Mutational analysis of a minibinder against the phosphatase KdsC

The target is 3-deoxy-D-manno-octulosonate 8-phosphate phosphatase KdsC from a Gammaproteobacteria bacterium: MDSINNELIEKAKKIKLLILDVDGVMTDGGIIISKDGNESKRFFAQDGHGLVLLKNLNIELAIISGRHSEAVEYRAKELGFNIIIQNSRDKLGDFNKHFADKYQFDEVCFVGDDIVDIELMKKVGLSITVPNANYNKVIMSSDWVTPRLGGFGAVRDTCDLIILAKDHGQQSK

The starting design is a minibinder of 63 residues: GRELSDEEIAEIVYEVVEDVEKKHGIRIRLRRYPNGEEFVAYGLDERQKELFMKEVRKKIRQR

Predicted structure:
């Protein structure tokens, strides 16, 4: 699942929208409890750079998270995310509400790691998960498992795949 | 509320870990960051993470 083949490249070429889960994808999935009892998040710098590169290729960036965190809001704004959806109870429903009038499913990449992500993963044109996904059902619903872990480069690997695919498309010019 | 010491926060976190592990039949891996001020807990699904944090905040308010 972590090899890159022609079918995967063809799916990645079509991508115009990248949607990310946060916990376990942009982070390692751990809950960080700070000294005042609030929750913190740890993001990976190379992921941020990869996301900026995608934005420069006119790929839209979005978050759909089932949880809420001000840290997510600040990080996503810092990186120029277009749409930030938190407290989602139905990720496919929120996709349909916010994106379906602009994007076909085959133009959408979604990176998820948990059971609640499966419904959207099965619909998008490119579904990606991470090695730290704990459920076979999630892995079986994905087109690709990133080489690196969530919070440790999985998002950057996703960015690099899409960039690679876009370069292959330009090679046929 | 009142400000709790690092050790009071640690006691609350350990209590919640034990409570959640017992109630859900799961194992939580708890680590303390080298800075001594933060904990990280692994082994929770998304719903369990919300319940865990709610319980931590509740116990802080009660102290």
């Amino acid at each position: 699942m972590d090899s890159i083949n022609n079918e995967l490249i063809e799916k990645a070429k079509k991508i115009k929208l990248l949607i990310l889960d946060v916990d376990g994808v942009m982070t390692d999935g751990g809950i960080i409890i700070s000294k005042d009892g609030n929750e913190s998040k740890r993001f990976f710098a190379q992921d941020g750079h990869g996301l900026v590169l995608l934005k420069n290729l006119n790929i839209e960036l979005a978050i759909i998270s089932g949880r809420h965190s001000e840290a997510v809001e600040y990080r996503a704004k810092e990186l120029g995310f277009n749409i930030i959806i938190q407290n989602s109870r139905d990720k496919l429903g929120d996709f349909n509400k916010h994106f379906a009038d602009k994007y076909q499913f085959d133009e959408v990449c979604f990176v998820g790691d948990d059971i609640v992500d499966i419904e959207l993963m099965k619909k998008v044109g490119l579904s990606i998960t991470v090695p730290n996904a704990n459920y076979n059902k999630v892995i079986m619903s994905s087109d690709w498992v990133t080489p690196r872990l969530g919070g440790f480069g999985a998002v950057r690997d996703t960015c690099d795949l899409i960039i690679l695919a876009k370069d292959h498309g330009q090679q046929s010019k | 509320g009142r400000e709790l010491s690092d050790e009071e926060i640690a006691e609350i976190v350990y209590e919640v870990v034990e409570d959640v592990e017992k109630k859900h039949g799961i194992r939580i891996r708890l680590r303390r960051y080298p800075n001594g001020e933060e904990f990280v807990a692994y082994g929770l699904d998304e719903r369990q993470k919300e319940l865990f944090m709610k319980e931590v905040r509740k116990k802080i308010r009660q102290r």

The site centres on a target strand, I31 to S34, flanked by loops carrying D28 to G30 and K35. The binder's second strand runs alongside it, and binder residues E37, F39 and A41 form backbone hydrogen bonds with target K35, I33 and I31, respectively. The binder's second helix covers target I31 and I33 and reaches target R67 in another loop.

All structures and effects here are computed, so a prediction decides each outcome and nothing is measured. Each variant is built on and compared with the template, meaning the best design so far.

D19E, in the binder's first helix, has an essentially neutral influence on predicted binding. Neither side chain makes steady contact with the target, and the longer glutamate keeps the same charge. The starting design remains the template.

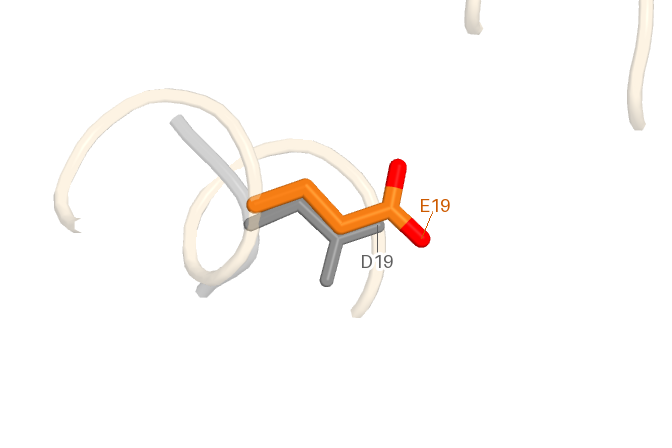
D19E, with the old side chain gray and the new one orange; target residues, blue in close-ups, are too distant to be drawn here. Each close-up shows one of several predicted models, with close polar atoms joined by dashes; the text goes by what most predictions agree on, which may be fewer bonds.

Y42I in the second strand and K49E in the second helix together greatly impair predicted binding. In the template, binder Y42 hydrogen-bonds to target D28, while binder K49 hydrogen-bonds to the backbone of target G29 and rests against I31 and R67. The variant cannot be placed reliably on the target. Neither new side chain can donate those hydrogen bonds, a plausible cause, although their effects cannot be separated.

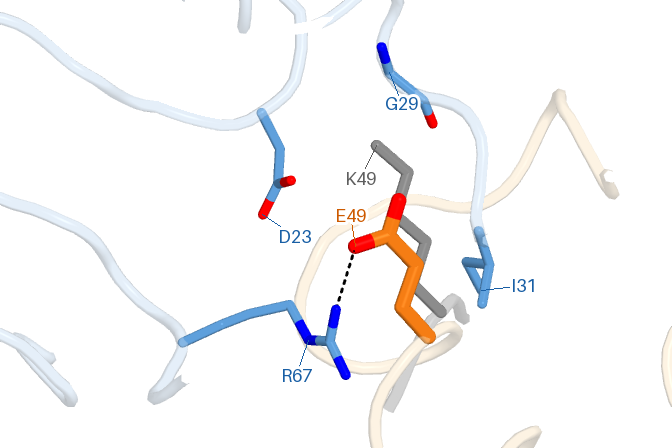
K49E, with target D23, G29, I31 and R67.

What A41H and I60F do to modelled binding is weaken it sharply. Binder A41 pairs with target I31, and binder I60, late in the second helix, lies against target G37. With rings at both positions, no dependable binding arrangement emerges. Crowding is a reasonable inference, but either mutation could be responsible.

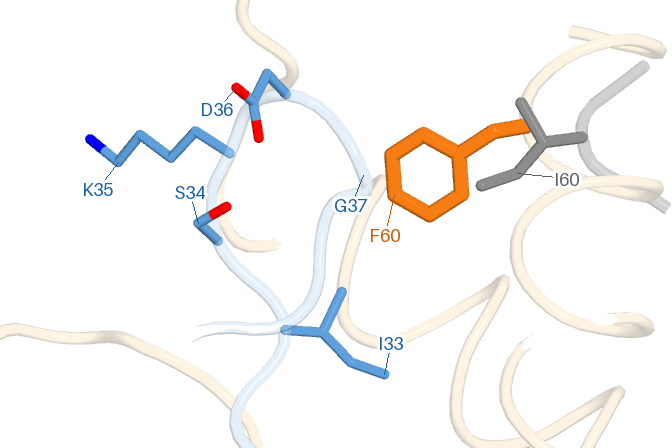
I60F, with target I33, S34, K35, D36 and G37.

Following Y33D in a binder loop and V40L in the second strand, the target is expected to be bound about as well as by the template. Aspartate gives up the tyrosine's contacts with target I32 and R42. Leucine only grazes target I31 and I32, whereas valine sits against G30 and I32. Binder V13 gains contact with target I33, while binder I9 and E38 lose target K35 and S34, respectively. These exchanges appear to be tolerated, but neither mutation is retained.

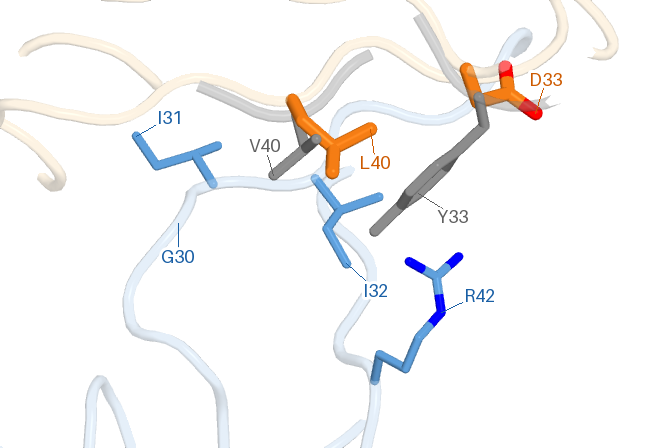
V40L and Y33D, with target G30, I31, I32 and R42.

The A41G variant, modelled in complex with the target, is seemingly a weaker binder. The backbone hydrogen bond to target I31 survives, but binder L44 loses its contact with that residue. Glycine removes a methyl group and makes the backbone more flexible, which may loosen this end of the strand.

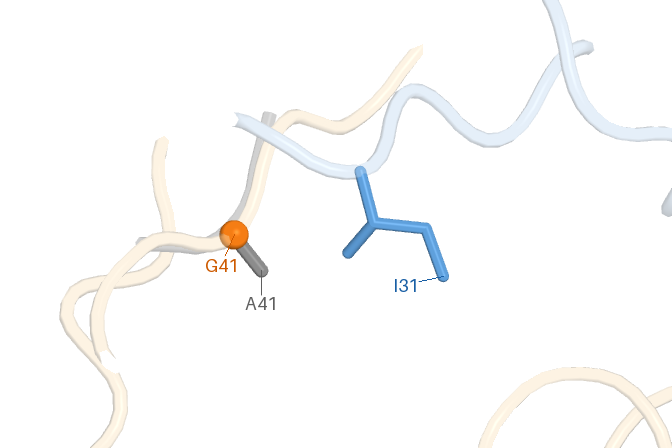
A41G, with target I31.

The computed effect of A41K on binding is strongly unfavorable. Alanine pairs with target I31, whereas the lysine variant has no trustworthy placement. A long, charged side chain is probably hard to accommodate where the strands meet beside the target's isoleucines.

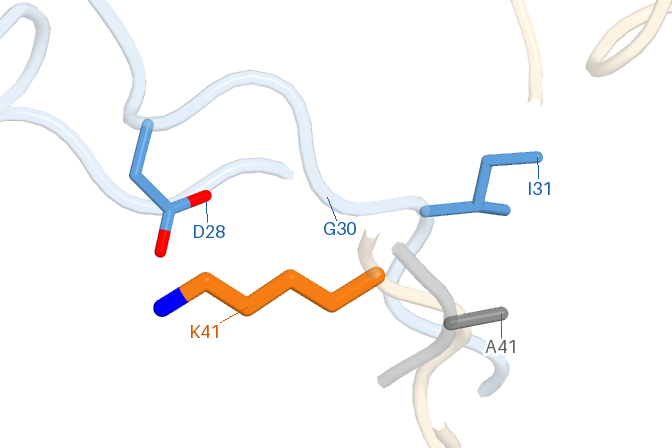
A41K laid onto the template's pose, with target D28, G30 and I31.

E46D, in the binder's second helix, favors predicted binding to the target. Both acids lie against target R67, and both sit near a like charge, target D21 for glutamate and D23 for aspartate. Binder K49 gains a salt bridge with target D23, while binder L44 loses contact with target I31. The shorter side chain may help by letting the nearby lysine engage this acidic patch. E46D is carried forward into the template.

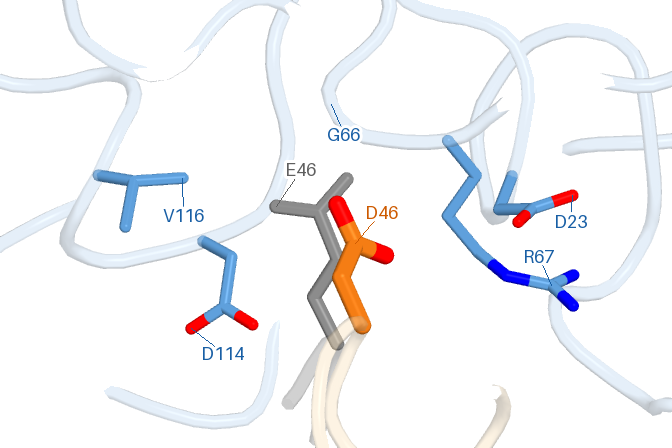
E46D, with target D23, G66, R67, D114 and V116.

A41H combined with E50A, in the second helix, severely impairs computed binding. Binder E50 only brushes target R67 in the template, whereas binder A41 belongs to the strand pairing. The variant's position on the target is uncertain. Histidine is the likelier cause, given the other results at position 41, but it is not tested alone.

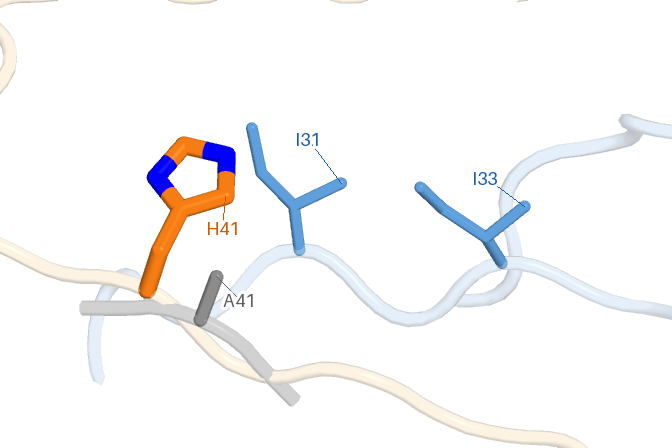
A41H, with target I31 and I33.

Together, F39Y and A41G in the second strand weaken predicted binding by a wide margin. Both positions lose their backbone hydrogen bonds, to target I33 and I31. Binder Y39 instead hydrogen-bonds to target D28 and lies against G30, and binder G41 only skims target G29 and G30. Binder E37 also loses its backbone bond to target K35, and binder E38 and V40 lose target S34 and I32. The strand appears to have slipped out of register, which does not happen with A41G alone on the earlier template.

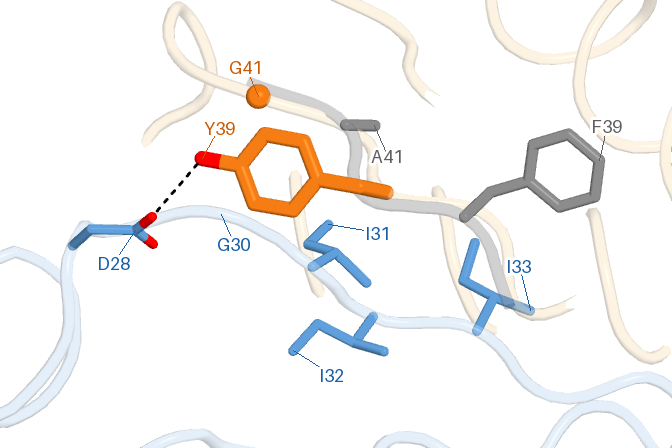
F39Y and A41G, with target D28, G30, I31, I32 and I33.

After K49R, the target is predicted to be bound less well than by the template. Arginine keeps the hydrogen bond to the backbone of target G29 and the contacts with I31 and R67, but touches target D23 without forming the salt bridge. Binder L44 and F52 gain contact with target I31, and binder D46 comes near the like charge of target D21. Positive charge alone seems insufficient, perhaps because the broad guanidinium group fits this spot less well than lysine's compact amine.

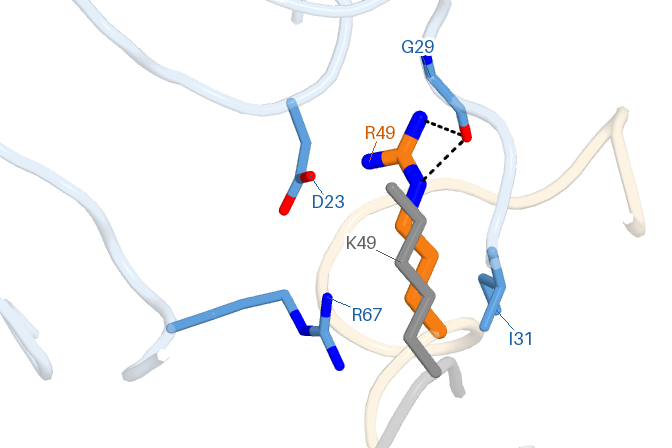
K49R, with target D23, G29, I31 and R67.

Modelled against the target, the A41V variant appears to bind more weakly. The backbone hydrogen bond with target I31 persists, so the contacts do not explain the decline. Valine generally suits strands, which suggests that the difficulty is limited room for its branched side chain.

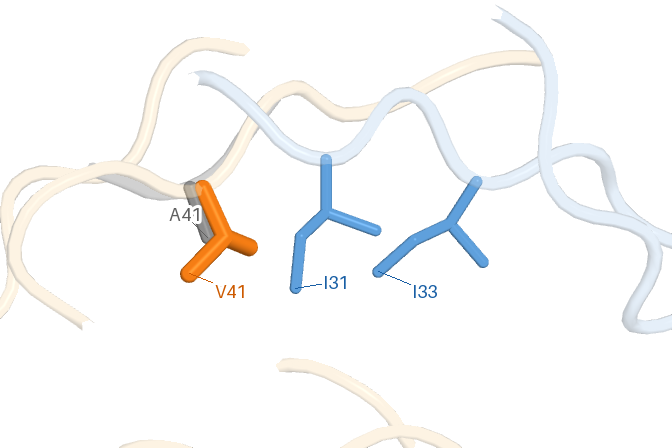
A41V, with target I31 and I33.

For D6H and I9F, both in the first helix, the predicted effect on binding is strongly favorable. Histidine replaces a salt bridge to target K35 with a packing contact. Binder I9 reaches only target K35, whereas F9 spreads across I33, S34 and K35, and binder L4 now meets K35 too. Wider coverage of the target strand by the aromatic ring may outweigh the lost charge pair, although neither mutation is tested separately. Both join E46D in the template.

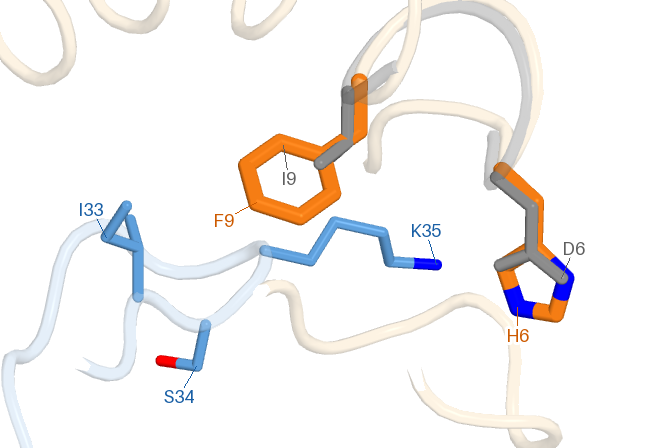
I9F and D6H, with target I33, S34 and K35.

Y33N, in a binder loop at the interface, has little influence on modelled binding. Tyrosine lies against target I32, while asparagine finds no lasting partner, and binder L4 loses contact with target K35. As the variant containing Y33D also suggests, this ring appears dispensable. The template is unchanged.

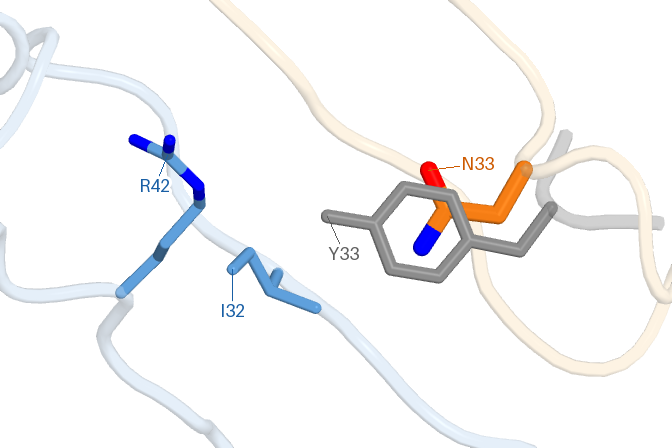
Y33N, with target I32 and R42.

E3Y, in the binder's N-terminal loop, paired with K49N impairs predicted binding. Position 3 loses only a glancing contact with target K35. Binder N49 still touches target I31 and R67 but lacks both the salt bridge to D23 and the hydrogen bond to G29. The short, neutral asparagine is the more probable cause, consistent with the loss of the same salt bridge in K49R, though E3Y may contribute.

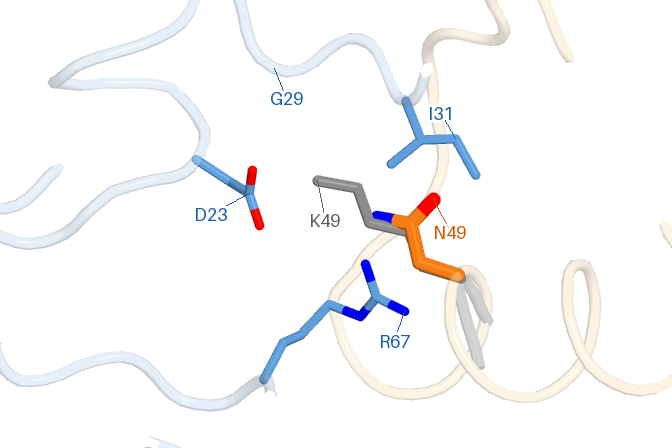
K49N, with target D23, G29, I31 and R67.

What D45N and E50S do to computed binding is leave it much as it is. Binder position 45, in the loop before the second helix, goes from no steady contact to a faint one with target D114. Binder S50 hydrogen-bonds to target R67, where glutamate only grazes G66 and R67. The new bond brings no evident net gain, possibly because water competes for such polar groups, and neither mutation is kept.

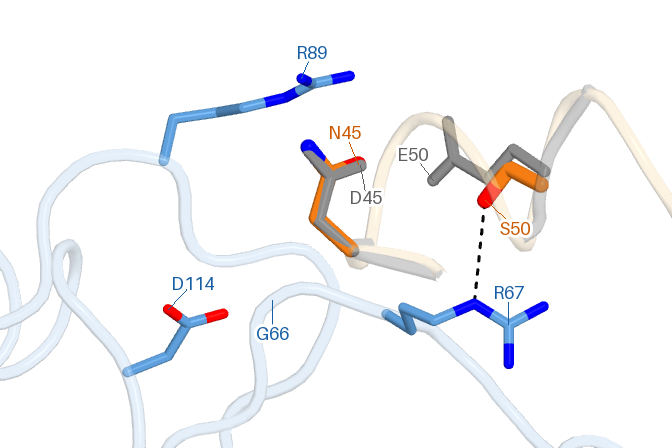
E50S and D45N, with target G66, R67, R89 and D114.

Following I60D, the target is expected to be bound more weakly than by the template. Isoleucine lightly touches the target turn from S34 to G37. Aspartate places a negative charge near target D36, and binder L4 loses contact with target K35. Repulsion between the two acids is a plausible explanation.

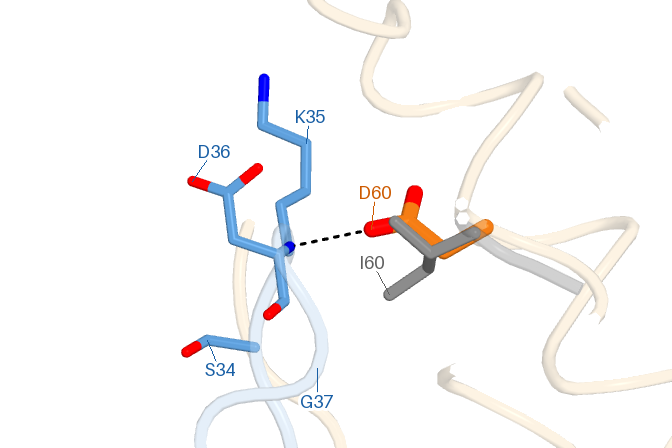
I60D, with target S34, K35, D36 and G37.

In the modelled complex, the A41T variant is seemingly a weaker binder. Threonine retains the backbone bond to target I31, and binder V40 gains contact with that residue, but binder M53 loses target E39. Like valine, threonine branches close to the backbone and may disturb the surrounding packing.

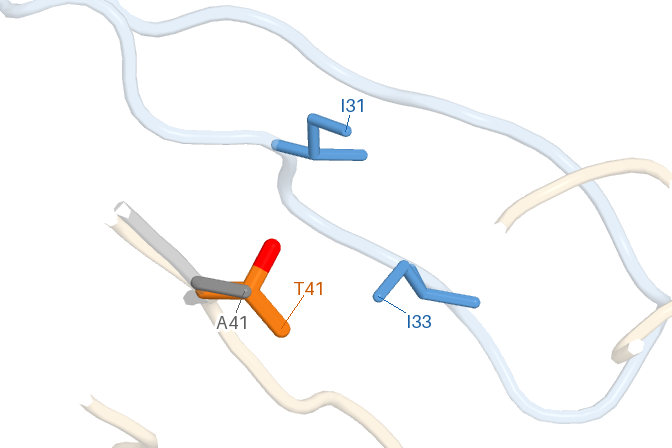
A41T, with target I31 and I33.

The best design overall carries D6H, I9F and E46D, and is predicted to bind far better than the starting design, with a confidently modelled interface: GRELSHEEFAEIVYEVVEDVEKKHGIRIRLRRYPNGEEFVAYGLDDRQKELFMKEVRKKIRQR

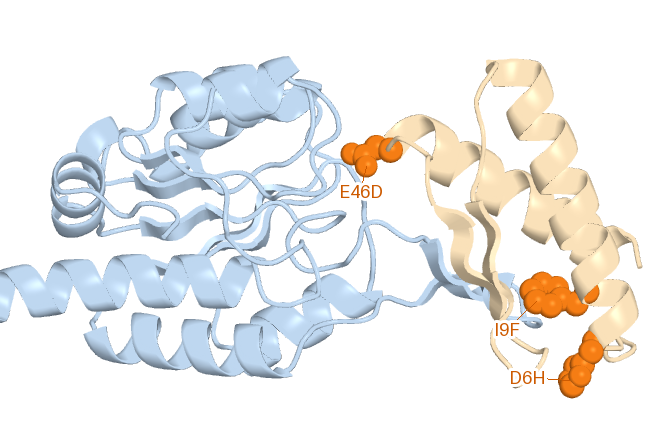
The whole final complex, with the target pale blue, the binder pale orange and the side chains introduced by D6H, I9F and E46D as orange spheres.

For this target, the predictions favor a binder that pairs its backbone with target K35, I33 and I31 through positions 37, 39 and 41, and covers the target's isoleucines with hydrophobic side chains such as F52 and M53. Alanine is preferred at binder position 41, where glycine, valine and threonine fare worse and variants with lysine or histidine far worse. In the first helix, H6 and F9 are favored as a pair, with the phenylalanine spanning target I33 to K35.

At the polar end of the site, the predictions favor the shorter acid at binder position 46 and lysine at 49, which reaches both target D23 and the G29 backbone. Binder Y42 supplies a hydrogen bond to target D28, although its contribution is not isolated. Binder positions 19, 33, 40, 45 and 50 each tolerate at least some change. The changes to avoid for predicted binding are added bulk or flexibility at position 41, replacement of K49, a negative charge at position 60 beside target D36, and combinations that shift the strand pairing.